Substitutions in a nanobody designed against an ATPase

The surface that the nanobody covers on its target, an ATPase, is built from helices and loops and mixes charged side chains with small nonpolar ones. All structures and binding effects described here are computed, and none has been measured.

Target sequence: MTDPAPLPFLRTTPTPPESPWAPLGSLPLTVLVGVTGVGKSTALQALQEVRPGLRILPDRREVTDAVMIWPLAGGPVTDREQRFRLTAEYRAANPGGMAQALGSLQADTTHWGTSPVFDGLRGLDEVQYAAMTFPAWRFVALGAPDAVRVRRLLGRADAFDRVKGGAPASDVRSSLSAIPGVEAVFSSRELEELAALTAEGHSPAEIVAKARIVVSERRNYDPQAAEAFLRTLPGERALLLDTVALNPAEVAQAVRQWALQSTSPEAQE

Starting nanobody: QVQLVESGGGLVQAGGSLRLSCAASGFTVSNYWMAWYRQAPGKEREWVAAIYPGGDSTKYADSVKGRFTISRDNAKNTVYLQMNSLKPEDTAVYYCYVFIGGEYWGQGTQVTVSA

Folding the sequences together gives this model.
């Protein structure tokens, strides 16, 4: 065992692949595109229902570790600043970023089957690279407004909720304003609405924590730009779903229909 | 070390244009979310525009959409704010910003728009 970041049935070796191994970039792949809290789990469940034996690839962090971090550092790295430096070094030589890293992994085709799923890509540049470089990859993009994302990340946790003695709404509003970059994501009115979620029984600490997650992702990714690019692709390559306009059952149905139809519309050898 | 140095501010008549520059050192501008903020006298600092890593995606505050353009020149490691159709309400100190595990601000450059 010489791989310091083992990924089951995947490998990072520079040795040219031989059967049954092939680069993921050369294989059919379904890529979920979207930030946290847009409904990707609903889409994944729908795919699993119509593709028995569907396999899910290692997540974005695991791929980052195996392809970008460990080869340069010689082992695991938890320091956030060092991880940023190592991934920036990788991207300087590899402009496709995560898409290029994922596509370069060699996969055991006897394990992964015909179209495994990766969750997922997020940024415009990695989505463009994937679409242009890997013609067998297909995309399911899900979107929601950032305020809706915060509410979804809060979830239904209030079922076990104690009446919170936490900070009042005005203190929550101040804490939201302190989030770095928050003004680029939420208007002042939206921040007031988020702070008022305490009246619905949501914990002040959880409201701020979930908003911080959303803002942090929006500092790194512009999901609207990625969606706009994917909309230029044929419908068989990319499915785009507005998860406010569609409820979860409708999302699932759209994903199932797309997955079944797009694999054989002109099933001509 | 991370440094941001703004330039290009000045006095301009309403309807005029200015281009602000933010020269960055200690990091590569294309790898990070970067933004312009402004602060008018007696007011809180407000976000103006942002540019995303790994592409040319941009976002703008409603008050400046269609008039201001954020851009970057990766070869010069510099971010720009092109400000057109300037109004007296645009008078402020303009700050360049980057988030790299923490917030980093430039020193600011004064923009004054006379009626």
């Amino acid at each position: 065992m010489t791989d310091p970041a083992p990924l089951p049935f995947l490998r990072t070796t520079p040795t040219p692949p031989e059967s049954p191994w092939a680069p993921l970039g050369s294989l059919p792949l379904t890529v979920l595109v979207g930030v946290t809290g847009v409904g990707k789990s609903t889409a994944l469940q729908a795919l699993q229902e119509v593709r028995p034996g569907l396999r899910i690839l290692p997540d974005r962090r695991e791929v980052t570790d195996a392809v970008m971090i460990w080869p340069l550092a010689g082992g695991p790295v938890t320091d956030r600043e060092q991880r940023f430096r190592l991934t920036a070094e990788y991207r300087a030589a590899n402009p496709g970023g995560m898409a290029q890293a994922l596509g370069s992994l060699q996969a055991d085709t006897t394990h992964w089957g015909t179209s495994p799923v990766f969750d997922g890509l997020r940024g415009l540049d990695e989505v463009q690279y994937a679409a242009m470089t890997f013609p067998a990859w297909r995309f399911v993009a899900l979107g929601a407004p950032d305020a809706v994302r915060v509410r979804r990340l809060l979830g239904r946790a209030d079922a076990f909720d104690r009446v919170k003695g936490g900070a009042p709404a005005s203190d929550v509003r101040s804490s939201l304003s302190a989030i770095p970059g928050v003004e680029a994501v939420f208007s002042s009115r939206e921040l007031e609405e988020l702070a008022a979620l305490t009246a619905e029984g949501h914990s002040p600490a959880e409201i701020v924590a979930k908003a911080r997650i959303v803002v942090s992702e929006r500092r790194n990714y512009d999901p609207q730009a990625a969606e706009a690019f994917l909309r230029t692709l044929p419908g068989e390559r990319a499915l785009l779903l507005d998860t406010v306009a569609l409820n979860p059952a409708e999302v699932a149905q759209a994903v199932r229909q797309w997955a079944l139809q797009s694999t054989s519309p002109e099933a001509q050898e | 070390q991370v440094q941001l140095v703004e330039s290009g501010g000045g006095l301009v008549q309403a309807g005029g244009s200015l281009r602000l520059s933010c020269a960055a050192s200690g990091f590569t501008v294309s790898n990070y979310w970067m933004a312009w903020y402004r602060q008018a006298p007696g007011k809180e600092r407000e976000w103006v525009a942002a540019i995303y890593p790994g592409g040319d995606s941009t976002k703008y505050a409603d008050s400046v959409k269609g008039r201001f353009t954020i851009s970057r020149d990766n070869a010069k490691n510099t971010v720009y704010l092109q400000m057109n159709s300037l109004k007296p309400e645009d008078t402020a100190v303009y700050y360049c910003y980057v988030f790299i595990g923490g917030e980093y601000w430039g020193q600011g450059t004064q923009v004054t728009v006379s009626a």

Numbering is sequential along each chain. Each round makes its substitutions together in the template, the best design so far, which is initially the starting nanobody.

Round 1 substitutes W to F at position 33, S to L at 57 and F to Q at 99. The variant is predicted to perform far worse than the template. In the template, binder W33 lies against target G181, A184 and R219, binder S57 hydrogen bonds to target D222, and binder F99 covers target P180 and R219. The variant has no reliable placement, so its contacts are unknown, but less aromatic surface around R219 is a plausible cost.

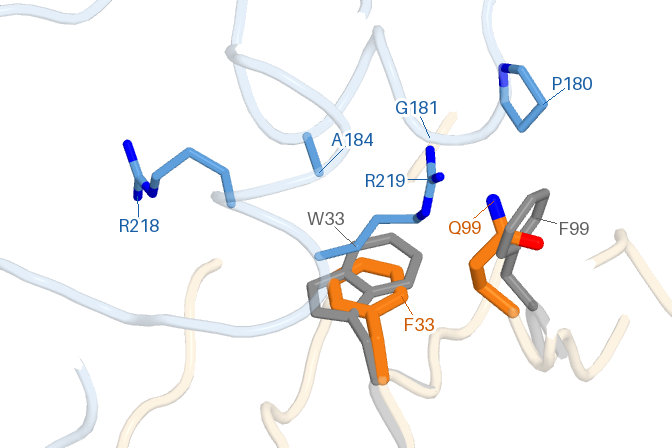
F to Q at 99 and W to F at 33, overlaid on the template pose near target P180, A184 and R219, with old side chains gray, new ones orange and target residues blue. The close-ups each come from a single predicted structure, whose polar contacts are dashed; only those that persist from model to model count as bonds in the text.

With Y to F at position 52, S to N at 57 and F to Q at 99 in round 2, predicted affinity falls sharply. Binder Y52, in CDR2, hydrogen bonds to the backbone of target R218 and rests against Y221 and D222. Phenylalanine lacks its hydroxyl, which may matter, although no dependable pose emerges to confirm this.

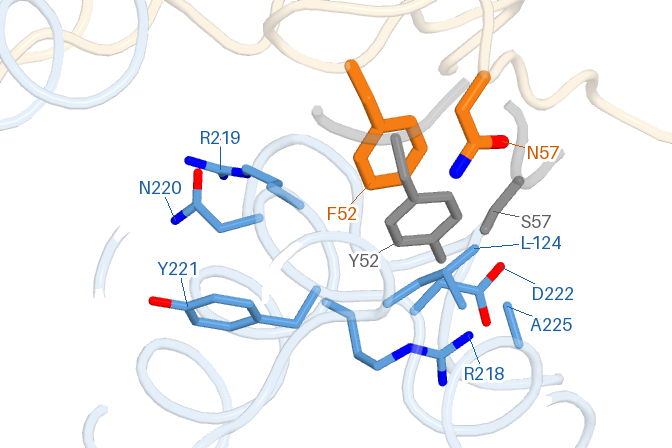
Y to F at 52 and S to N at 57, near target R218, Y221 and D222.

Round 3 assesses Y to E at position 52, S to T at 57 and Y to W at 97, and modelled binding is much weaker than the template's. Binder Y97 only grazes target P180 and G181, so tryptophan has little contact to build on. Glutamate at 52 could be repelled by target D222, but the variant's position is too uncertain to tell.

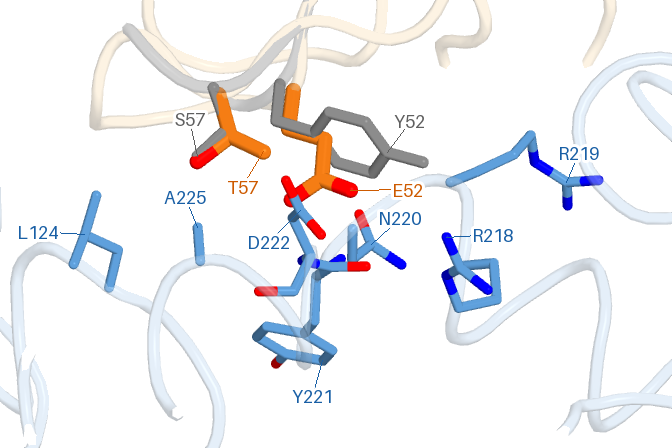
Y to E at 52 and S to T at 57, overlaid on the template pose near target R218 and D222.

The round 4 variant, with P to V at position 53, S to L at 57 and Y to F at 97, is expected to perform far below the template. Binder P53 originally sits against target N220. Valine may loosen CDR2, and leucine cannot reproduce the serine's hydrogen bond to target D222. Again, no trustworthy pose results.

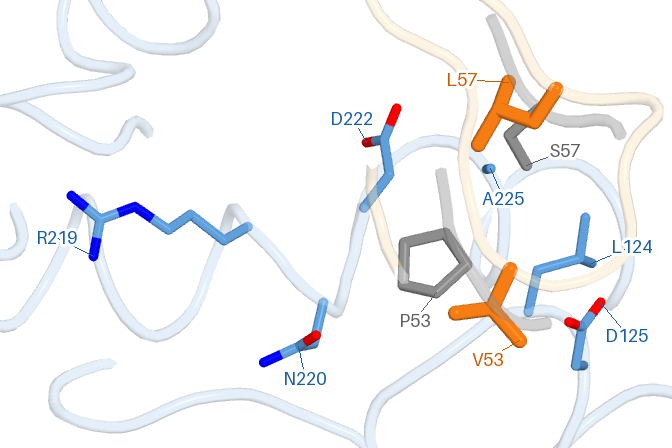
S to L at 57 and P to V at 53, near target N220 and D222.

When round 5 introduces Y to R at position 52, P to G at 53 and F to I at 99, computed affinity drops steeply. The binder loses rings that meet target Y221, N220 and P180, respectively, and gains a positive charge near target R218. Either change could contribute, but the new contacts cannot be established.

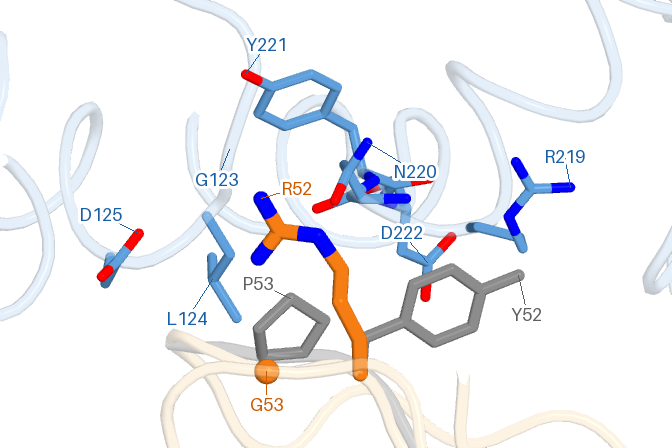
Y to R at 52 and P to G at 53, overlaid on the template pose near target N220, Y221 and D222.

Round 6 examines Y to F at position 52, P to L at 53 and F to Q at 99, for which predicted binding is far weaker. As in round 2, the binder gives up the hydroxyl at 52 and the ring against target P180 and R219, and finds no reliable placement. The shared pair is suspect, though neither substitution is isolated.

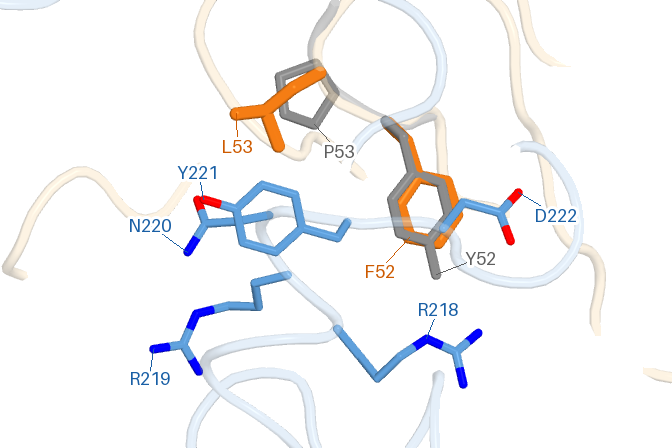
Y to F at 52 and P to L at 53, overlaid on the template pose near target R218 and N220.

In round 7, Y to N at position 52, G to H at 54 and S to K at 57 give a variant predicted to perform much worse. Binder G54 just reaches target D125, and histidine there may crowd the turn, while asparagine offers target Y221 less surface than tyrosine. Lysine could in principle pair with target D222, but no credible pose supports this.

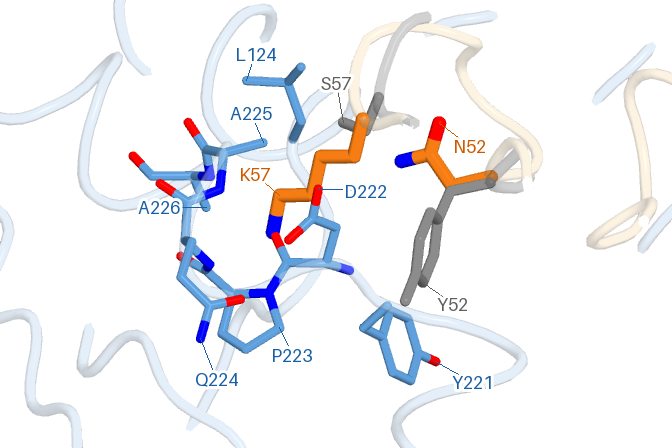
Y to N at 52 and S to K at 57, overlaid on the template pose near target Y221 and D222.

With N to Y at position 31, P to S at 53 and S to H at 57 in round 8, predicted affinity holds about level. Binder Y31 extends the asparagine's contact with target A88 to A92, and H57 keeps the hydrogen bond to D222, but S53 no longer holds N220. Elsewhere, binder G26, Y32 and Y37 gain contacts with target R85, A88 and G181, while Y52 leaves Y221 and D222 and K59 loses its salt bridge to D222. Gains and losses appear to cancel, and the template is unchanged.

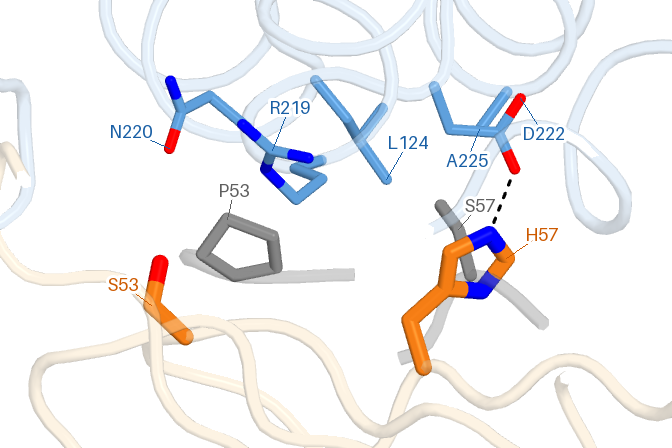
S to H at 57 and P to S at 53, near target N220 and D222.

Round 9 assesses Y to W at position 32, S to Y at 57 and F to E at 99, and modelled binding is far weaker. Binder Y32 makes only marginal contact with target F84. The variant cannot be placed with confidence, but glutamate at 99 is plausibly a poor replacement for a ring against nonpolar target P180, even with R219 nearby.

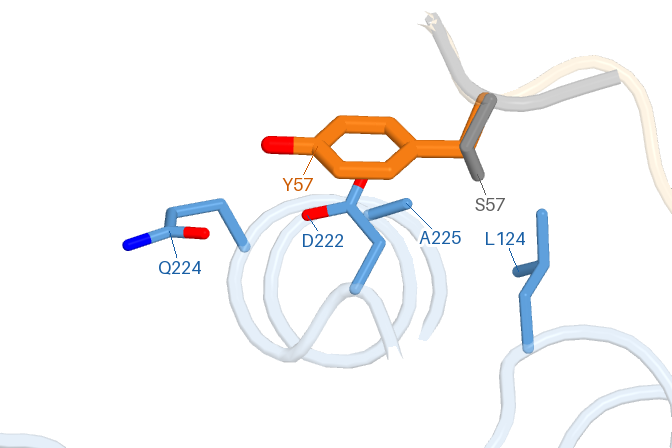
S to Y at 57, overlaid on the template pose near target L124 and D222.

The round 10 variant, with Y to W at position 52, F to W at 99 and E to D at 103, is predicted to perform far better and becomes the template. The pose shifts. Binder W52 keeps the hydrogen bond to the target R218 backbone but lies against A184 and R219 instead of Y221 and D222. Binder W99 retains R219 and exchanges P180 for F84, while the shorter D103 mostly withdraws from P180.

Broad rings suit the flat guanidinium group and aliphatic stem of arginine, so enclosing target R219 may explain the gain, though the three substitutions are not separated. The contacts of binder G26, Y32 and Y37 seen in round 8 return. Binder W33 leaves target A184, P53 leaves N220, and S57 loses its hydrogen bond to D222.

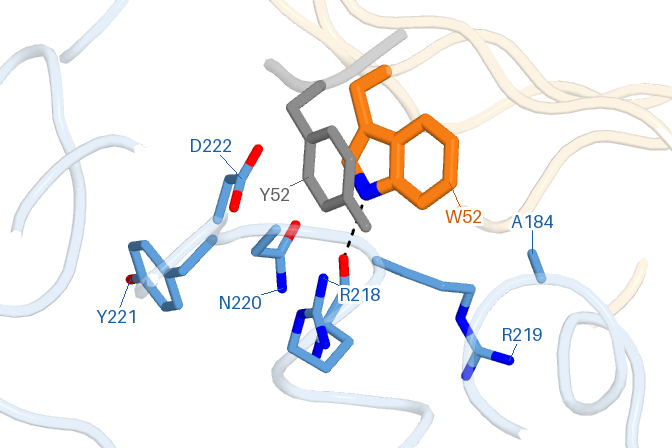
Y to W at 52, near target A184, R218 and R219.

When round 11 introduces N to D at position 31, W to Y at 52 and Y to L at 104, expected affinity falls sharply. Binder Y52 moves from target A184 and R219 to R218, Y221 and D222, without the backbone hydrogen bond. Leucine at 104 loses the tyrosine's hydrogen bond and packing with target E81, and position 31 stays peripheral. Binder S57 regains its bond to target D222, but K59 leaves A184 and approaches the like-charged R218, and G26 and I100 lose their interactions with R85. The interface appears to loosen on both sides.

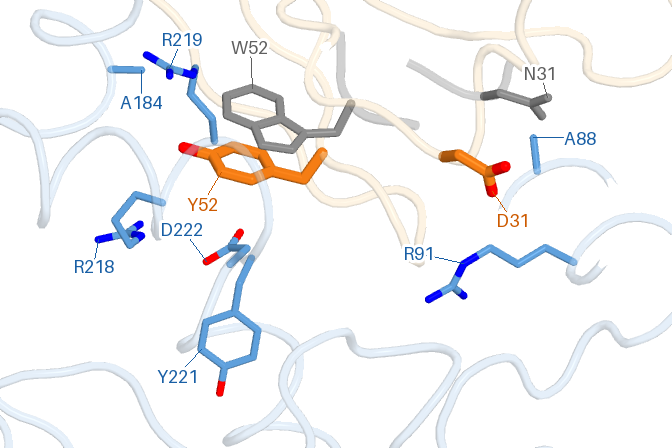
W to Y at 52 and N to D at 31, near target A88, R218 and R219.

Round 12 examines G to D at position 26, P to R at 53 and W to Y at 99, and predicted binding is stronger, making this variant the template. Binder D26, in CDR1, keeps the backbone hydrogen bond to target R85 and adds a salt bridge. Where proline merely brushed target R219, binder R53 forms a salt bridge with D125, hydrogen bonds to the N220 backbone and lies along R91, despite their like charges. Binder Y99 preserves the packing with target F84 and R219 and adds a hydrogen bond to R80. Each substitution adds a polar interaction, and the benefit may be shared.

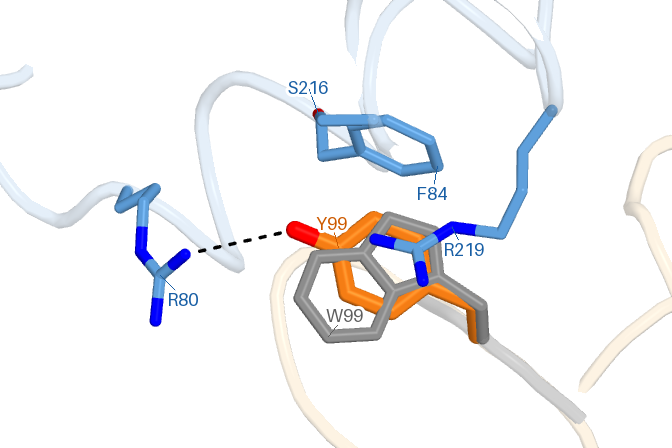
W to Y at 99, near target R80, F84 and R219.

In round 13, N to L at position 31, W to F at 52 and R to Y at 53 give a variant predicted to perform far worse than the template. Binder L31 sits closer to target A88 and A92 and gains a backbone hydrogen bond to R91. However, F52 loses the tryptophan's packing and its bond to the target R218 backbone, and Y53 keeps R91 and N220 but loses the D125 salt bridge. Binder W33 and K59 also release target G181 and A184. These losses probably outweigh the gains, which include a hydrogen bond from binder Y97 to target R219.

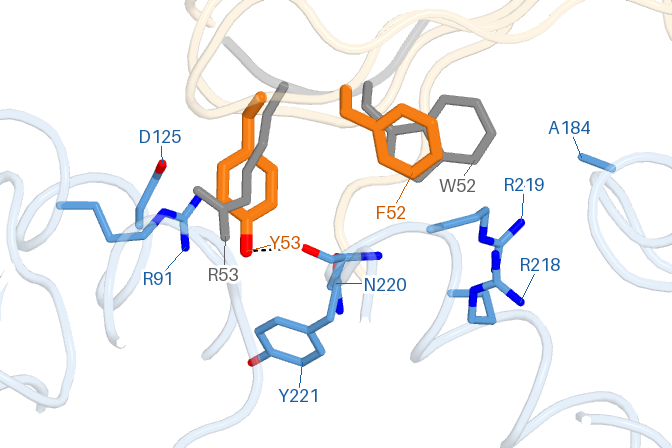
R to Y at 53 and W to F at 52, near target D125, R218 and R219.

With D to G at position 26, Y to Q at 99 and I to L at 100 in round 14, computed affinity drops steeply. Binder G26 retains only the backbone bond to target R85, and L100 scarcely reaches R85, against which isoleucine packed. Binder Q99 and Y97 both hydrogen bond to target R219, but position 99 loses R80 and F84. Extra bonds to R219 apparently do not compensate for a weaker hold on that helix.

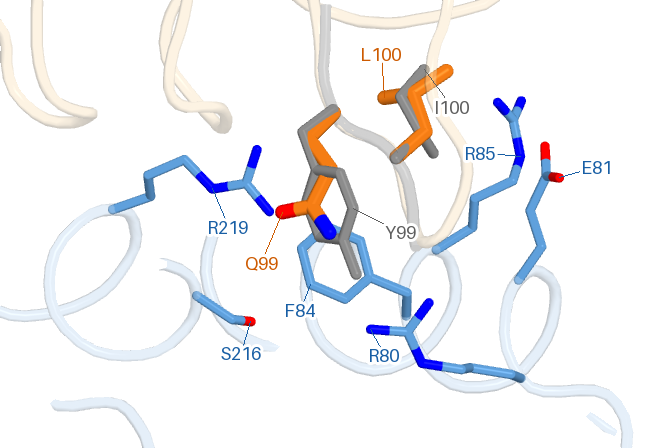
Y to Q at 99 and I to L at 100, near target R80, F84, R85 and R219.

The best design is the round 12 variant, predicted to bind far better than the start and with a confidently modelled interface. It carries D26, W52, R53, Y99 and D103.

Final nanobody: QVQLVESGGGLVQAGGSLRLSCAASDFTVSNYWMAWYRQAPGKEREWVAAIWRGGDSTKYADSVKGRFTISRDNAKNTVYLQMNSLKPEDTAVYYCYVYIGGDYWGQGTQVTVSA

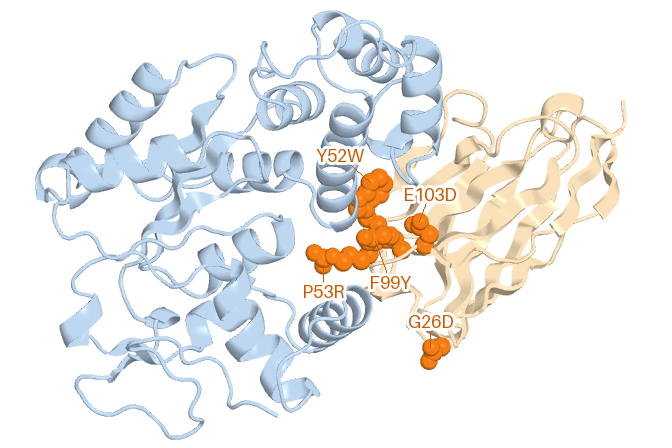
The final complex, with the target pale blue, the binder pale orange and side chains that differ from the start as orange spheres.

For this target, the predictions favor aromatic side chains around R219: tryptophan at binder positions 33 and 52, and tyrosine at 99, which also reaches target F84 and R80. They favor an acid at binder 26 for target R85 and arginine at 53 for target D125. Binder Y32, I100 and Y104 support the contact with the target helix bearing E81 to A88, while framework Y37, W47 and K59 meet target G181, E183 and A184. Although no substitution is tested alone, the predictions argue against nonaromatic residues at 99, side chains smaller than tryptophan at 52, and giving up the salt bridges at 26 and 53 or the hydrogen bond at 104.